Client: A cysteine in an active-site loop marks this binding site on MsrA, the peptide methionine sulfoxide reductase from Mycoplasmatota. I have a 74-residue minibinder and a series of substitutions to ask about.

Target: MKKEIFVAGGCFWGVEAYFSRIKGIESTAVYYINGGYEGVSYKDVCQISNHVEAVKLVYDDTIINERELFYLYLQIVDPYSLNKQGNDIGTQYRIGIYTNDPLTLNEFKTINNDFIAQTSKNNHIELLPVTDQTRAEEYHQKYLQKNPSGYCHINIFSIPDKYLKDEYK

Starting binder: MRLRGLPRRRRRRIIRRLLRIIVRRYLREGINPNASAQMQDALFIMIMDMFDIEEEEAFEAFEEFLRIYRELRQ

Computed backbone of the complex, before any changes:
Amino acid sequence: MKKEIFVAGGCFWGVEAYFSRIKGIESTAVYYINGGYEGVSYKDVCQISNHVEAVKLVYDDTIINERELFYLYLQIVDPYSLNKQGNDIGTQYRIGIYTNDPLTLNEFKTINNDFIAQTSKNNHIELLPVTDQTRAEEYHQKYLQKNPSGYCHINIFSIPDKYLKDEYK
Amino acid sequence: MRLRGLPRRRRRRIIRRLLRIIVRRYLREGINPNASAQMQDALFIMIMDMFDIEEEEAFEAFEEFLRIYRELRQ
């Protein structure tokens, strides 16, 4: 069925562009989350708040499952970097996967525990509920679709053909 | 500089002219606004404060800055 998660991996322009190209992702929107209050502005996130830049994904779990999502997420994040992804430095660029569905959250925790066991190395991927969420300003929504030459910290073209939506082939 | 009392069309024209001056300074000093997200965040805050404008107008000016930067860097 359809499920909802938030993913964070640096500047949300690139993260949104990446996941929007994946089969089974039905919609994306960029948000500020888990900073302690709702209604935060871009200005406040830049200057004083500790909200994380995240992308809300709605996905069809009959098309793409949590293990596949985690695999694809690892293609664009450095799981061992704290509060930094590439040149994106700040607490708003911390990494994680967030949901208030306890079964889905526990599934991602199990997947990450398997990854830690396999690599023998802990990581900084937050796996937490969503405690507050503010939809980011309309300027930020689908930014790289609207501005293809805009700033992007990741390679959005790295998606294997198996997972790539047909319209991008 | 105080722009609040001007009609929006005149205000936008003045801002665009000033943005070109600032872009030329960035190019001269080797400052790359596309080097990181924090550089873009700082630029947005500077534009909003410099022109004393609200967030929606600041986003328009920020995008215009980036467009001018690409044009003059070619």

Consultant: The structures are computed rather than measured, so every effect on binding is a prediction too. Each round changes the binder and is compared with the parent, the best design up to that point.

Client: What does Ile45 to Leu do? The isoleucine, in helix 2, rests against the target's Lys43 and Gln47.

Consultant: Predicted binding is about the same, so the parent stays. Leucine keeps both contacts and reaches the target's Cys46, while binder Glu55 gains a hydrogen bond to the backbone of target Tyr42. Either aliphatic shape seems to fit.

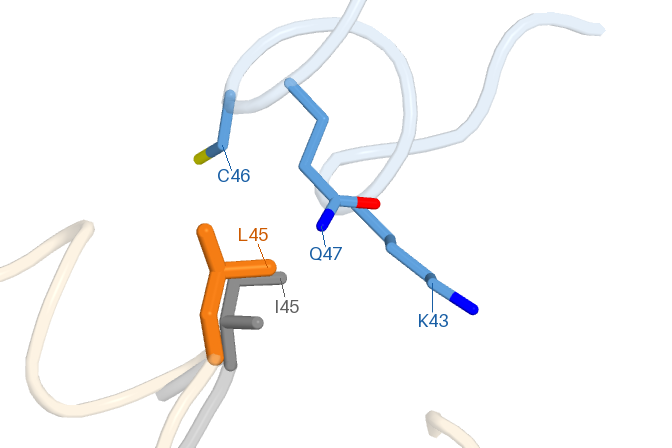
Ile45 to Leu beside Lys43, Cys46 and Gln47, with the old side chain gray, the new one orange and target residues blue. These views use one predicted model apiece and draw its polar contacts as dashes; some don't hold up in repeat predictions, and the text doesn't count them.

Client: And Ala37 to Ser with Phe59 to Leu? Ala37, in helix 2, sits against the target's Cys11, Asp88 and Tyr93. Phe59, in helix 3, meets target Tyr42, Glu137, Tyr139 and His140.

Consultant: The pair is predicted to bind far worse and is dropped. No reliable bound arrangement emerges, so new contacts cannot be read. A hydroxyl may crowd the alanine's niche, or leucine may cover the aromatic patch poorly; this round cannot separate the two.

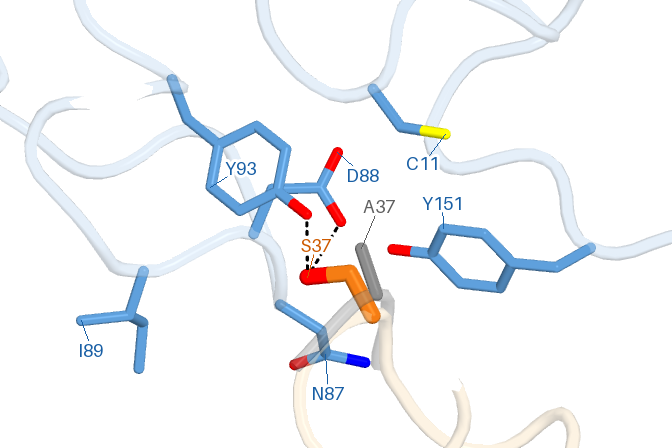
Ala37 to Ser among target residues including Cys11, Asp88 and Tyr93.

Client: What about Leu18 to Gln alongside Ile45 to Leu? Leu18, in helix 1, has no lasting contact with the target, and Ile45 touches target Lys43 and Gln47.

Consultant: This is computed to be roughly neutral, and neither is kept. Leu45 and binder Glu55 make the same contacts as in the first round. Gln18 stays clear of the target, which probably explains why its polarity matters little.

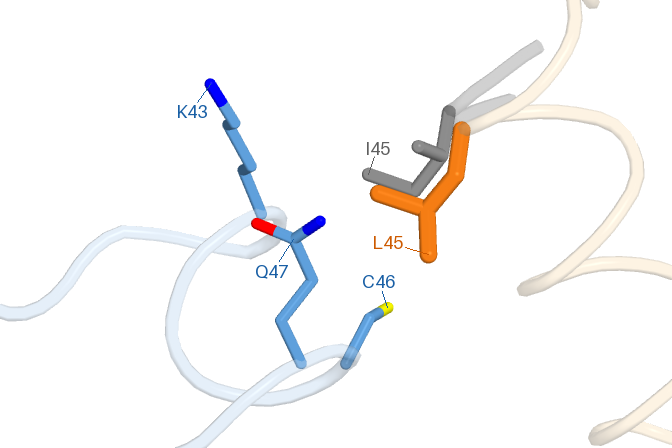
Ile45 to Leu with the target's Lys43, Cys46 and Gln47.

Client: Suppose the only substitution is Phe59 to Arg, where the ring meets target Tyr42, Glu137, Tyr139 and His140.

Consultant: It is predicted to bind far more weakly, so phenylalanine stays. The binder cannot be placed with confidence. Although arginine could in principle pair with the target's Glu137, this largely aromatic surface appears to prefer a rigid, nonpolar ring.

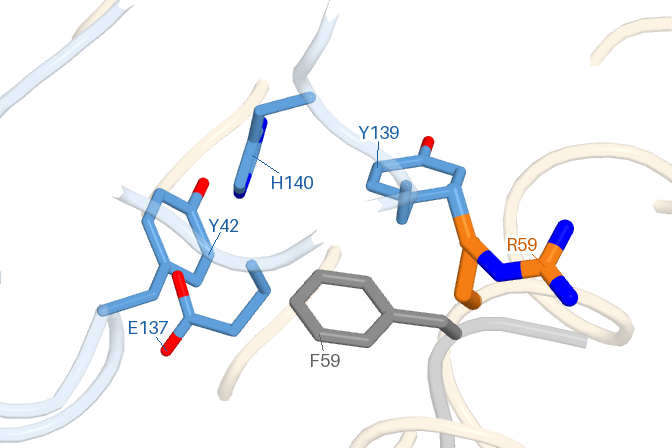
Phe59 to Arg near the target's Tyr42, Glu137, Tyr139 and His140.

Client: How about Ala35 to Leu with Phe59 to Asn? Ala35, in a loop, hydrogen-bonds through its backbone to target Asn87, and Phe59 lies on that aromatic surface.

Consultant: The variant is far inferior by the score and is set aside. Again there is no trustworthy pose. Exchanging the ring for a small amide is the likely cause, given the arginine result, though Leu35 may contribute.

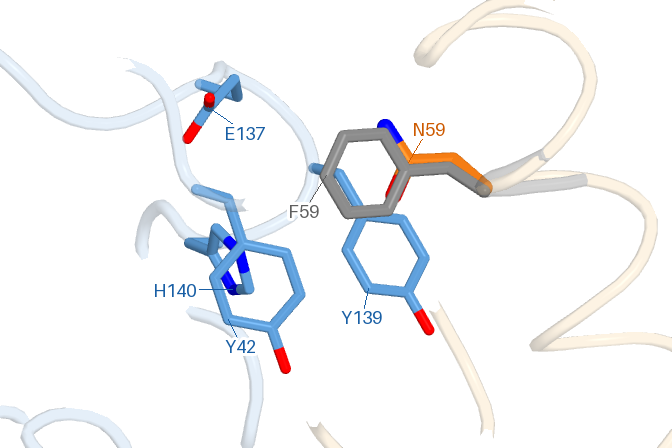
Phe59 to Asn, laid onto the parent's pose, with target Tyr42, Glu137, Tyr139 and His140.

Client: And Ala35 to Tyr with Met48 to Ser? Ala35 has that backbone bond to target Asn87, and Met48, in helix 2, leans on target Lys43.

Consultant: Together they are predicted to bind far more tightly, and this becomes the parent. Tyr35 keeps the backbone bond, adds another hydrogen bond to Asn87 and lies against it. Ser48 hydrogen-bonds to Lys43, which also gains a salt bridge with binder Asp49, and binder Ala37 now touches target Tyr151. Tyrosine may secure the loop while serine gives the lysine a more polar setting, but neither can be credited alone.

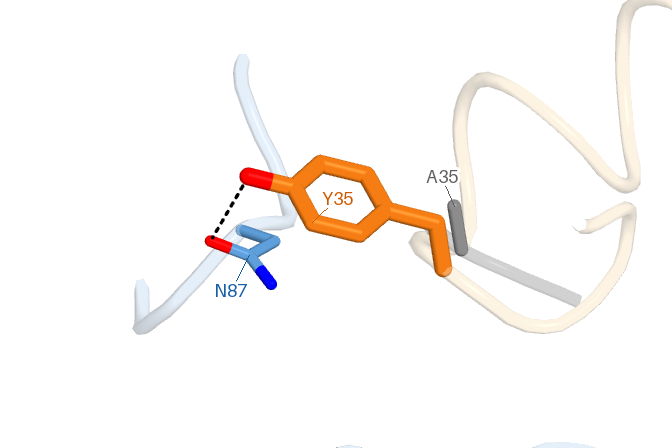
Ala35 to Tyr beside the target's Asn87.

Client: What happens with Asp41 to Asn and Phe44 to Val, both in helix 2? Asp41 hydrogen-bonds to the target's Tyr42 and Tyr93 and touches its Cys46. Phe44 lies against the same Tyr42.

Consultant: The pair is computed to be strongly unfavorable, and the parent stands. Asn41 keeps the aspartate's contacts, but Val44 only grazes Tyr42. Binder Ala37 loses its packing against target Asp88 and Tyr93, and binder Ile45 loses a contact the parent makes with Cys46. A neutral amide may accept weaker hydrogen bonds than a carboxylate, and valine may be too short to replace the ring.

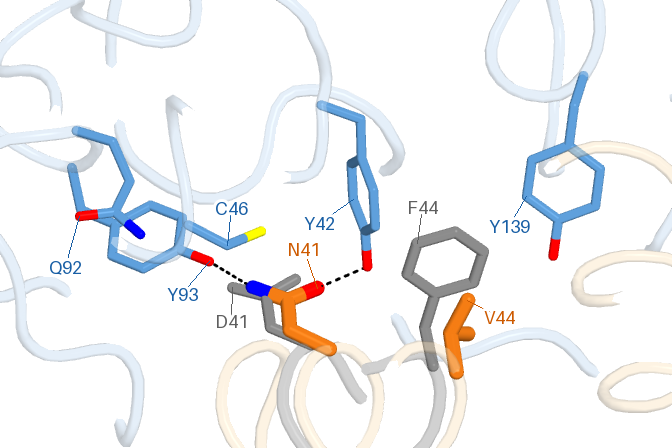
Asp41 to Asn and Phe44 to Val, with target residues including Tyr42, Cys46 and Tyr93.

Client: Consider Ile45 to Tyr with Ser48 to Glu. In this parent, Ile45 contacts target Lys43, Cys46 and Gln47, and Ser48 bonds to that lysine.

Consultant: That is predicted to bind much worse, so neither carries forward. Tyr45 touches only Lys43, which Glu48 hardly reaches. Binder Asp49 loses its salt bridge, and binder Asp41 its bond to target Tyr93. New contacts from binder Gln38 and Glu63, to target Ile89 and Tyr143 respectively, do not compensate. One or both larger side chains probably disturb how helix 2 sits.

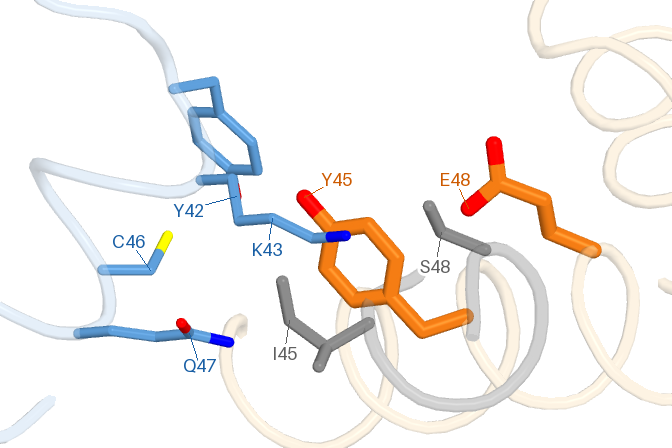
Ile45 to Tyr and Ser48 to Glu near target Tyr42, Lys43, Cys46 and Gln47.

Client: What of Phe62 to Tyr? This helix 3 ring currently rests on the target's Trp13.

Consultant: It is predicted to bind more weakly and is not kept. Tyr62 still meets Trp13, and binder Glu55 gains a hydrogen bond to target Ser41, so the contacts do not explain the loss. Partly burying a hydroxyl may carry a cost.

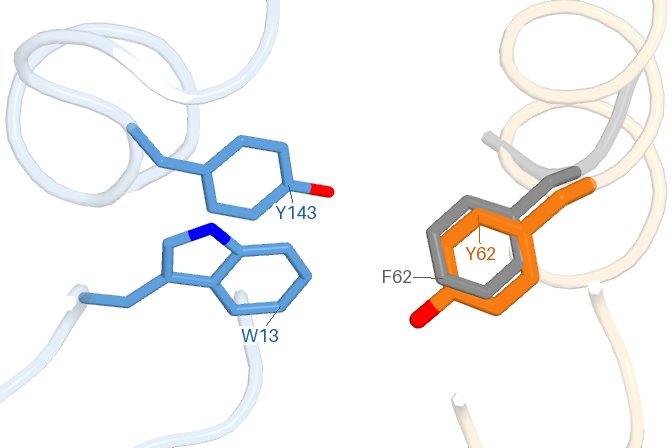
Phe62 to Tyr with the target's Trp13 and Tyr143.

Client: And Phe59 to Glu? The ring now contacts the target's Trp13, Tyr42, Tyr139, His140 and Tyr143.

Consultant: By the score it is far inferior, leaving the parent in place. As with every other replacement here, no dependable complex emerges. A carboxylate is costly to strip of water and presumably cannot reproduce the ring's packing.

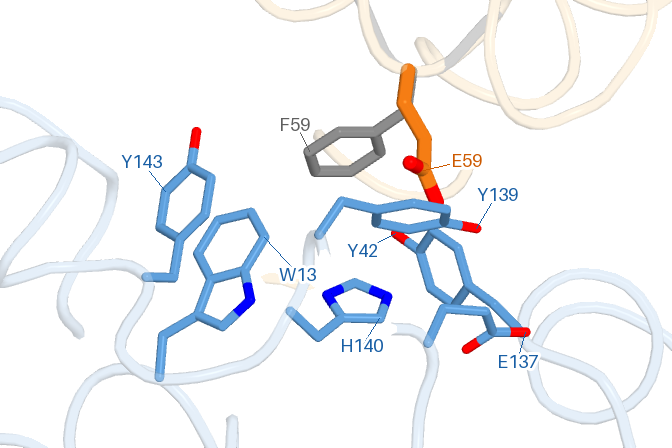
Phe59 to Glu, laid onto the parent's pose, with target residues including Trp13, Tyr139, His140 and Tyr143.

Client: How does Asn34 to Leu fare? This loop residue just brushes the target's Tyr151.

Consultant: Predicted binding is essentially unchanged, and asparagine stays. Leucine makes equally slight contact, while binder Arg70 gains a hydrogen bond to the backbone of target Ser149. The position seems too peripheral for added hydrophobicity to help.

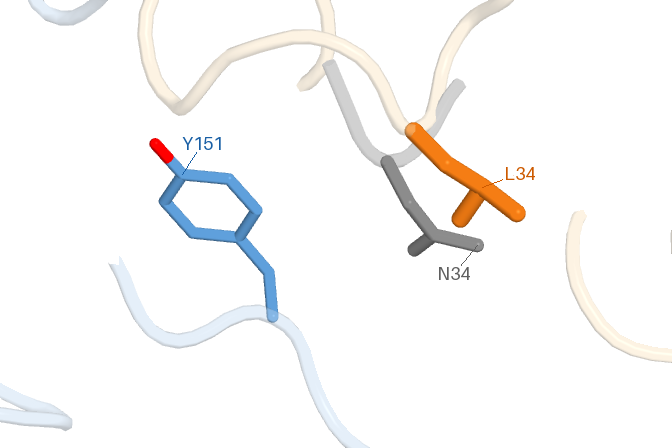
Asn34 to Leu beside the target's Tyr151.

Client: What about Glu63 to Val, in helix 3? The parent's glutamate hydrogen-bonds to target Asn147.

Consultant: This is computed to be strongly favorable and gives a new parent. Val63 only skims target Tyr143 and Asn147. Binder Gln40 gains contact with target Trp13, but binder Ala37 loses target Tyr151, and binder Ile45 loses target Lys43 and Cys46. These contacts do not readily explain the gain. Perhaps holding a charge at the edge of the aromatic patch costs more than its hydrogen bond returns.

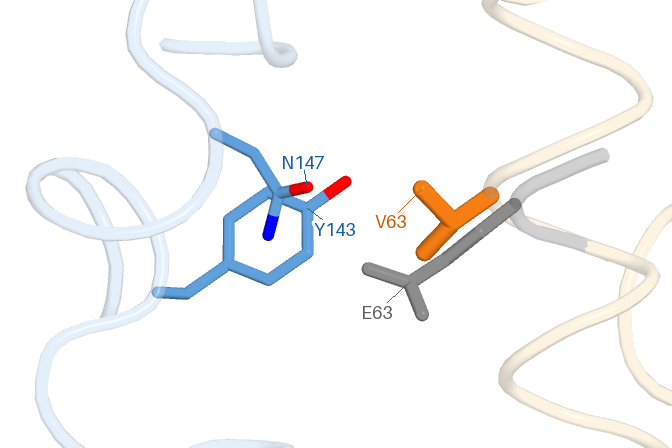
Glu63 to Val with the target's Tyr143 and Asn147.

Client: And Asp41 to Glu? The aspartate still bridges target Tyr42 and Tyr93, next to target Cys46.

Consultant: The variant is predicted to bind far more weakly and is dropped. The binder shifts, with Glu41 touching Tyr42 but hydrogen-bonding to target Tyr139 instead. Binder Ala37 loses packing against target Asp88 and Tyr93, and binder Phe44 leaves Tyr42, although new contacts form around target Ser149 and Tyr151. Since the charge is unchanged, the extra methylene likely overshoots a closely spaced site.

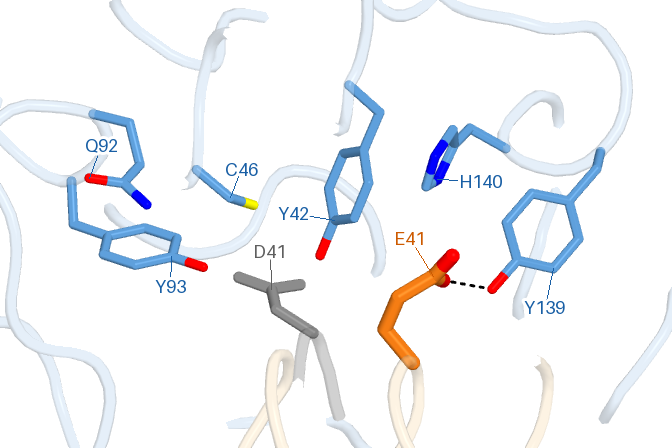
Asp41 to Glu among target residues including Tyr42, Tyr93 and Tyr139.

Client: What does Gln38 to Asn do? The glutamine, in helix 2, lies against the target's Ile89.

Consultant: It is predicted to bind better and becomes the parent. Asn38 hydrogen-bonds to the backbone of Ile89, and binder Ala37 regains target Tyr151. The shorter side chain seems to hold its amide at a suitable distance from the target loop.

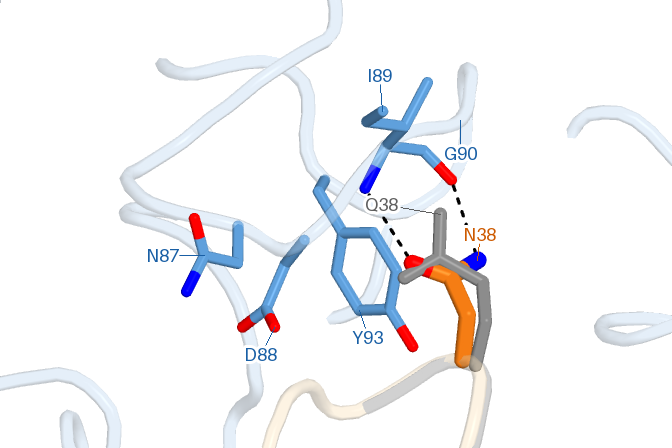
Gln38 to Asn with target residues including Asp88, Ile89 and Gly90.

Client: And Ser36 to His with Asp41 to Tyr? Ser36, in the loop, touches target Asn87, and Asp41 bonds to target Tyr42 and Tyr93.

Consultant: The combination is computed to be highly unfavorable and is not kept. His36 contacts target Asn87 and Asp88. Tyr41 lies against target Tyr42, Cys46 and Tyr93, but trades the tyrosine hydrogen bonds for one to target Glu53. Binder Tyr35 also loses its backbone bond to Asn87. Losing the compact carboxylate plausibly hurts, though histidine may disturb the loop too.

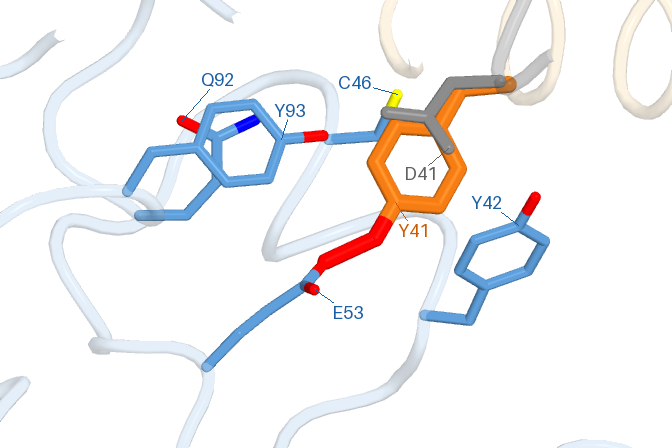
Asp41 to Tyr among target residues including Tyr42, Cys46, Glu53 and Tyr93.

Client: Which design ranks highest overall?

Consultant: The one carrying Ala35 to Tyr, Gln38 to Asn, Met48 to Ser and Glu63 to Val. It is predicted to bind far better than the start, with a confidently modelled interface.

Its sequence: MRLRGLPRRRRRRIIRRLLRIIVRRYLREGINPNYSANMQDALFIMISDMFDIEEEEAFEAFVEFLRIYRELRQ

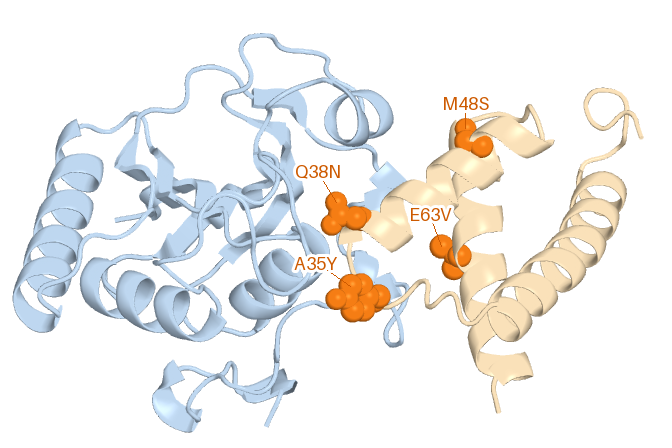
The whole final complex, with the target pale blue, the binder pale orange and side chains that differ from the start as orange spheres.

Client: So what does this target want from a binder?

Consultant: The predictions favor two anchors. One is phenylalanine at binder position 59, against the target's Trp13, Tyr139, His140 and Tyr143. The other is aspartate at binder position 41, bridging target Tyr42 and Tyr93. Every variant replacing either ranks far lower.

Around them, the favored binder has a small Ala37 by target Cys11, Phe44 on target Tyr42, an aliphatic residue at 45, Tyr35 on target Asn87, and Ser48 and Asp49 engaging target Lys43. Much of that evidence comes from paired substitutions, and Asp49 is never varied. Single substitutions support a short amide at binder position 38 for the backbone of target Ile89, phenylalanine over tyrosine at 62, and valine over glutamate at 63.

The predictions argue against charge at binder position 59, extra length at 41, and enlarging 45 and 48 together. They also caution against judging by hydrogen bonds alone, since a variant can gain one and rank lower, or lose one and rank higher.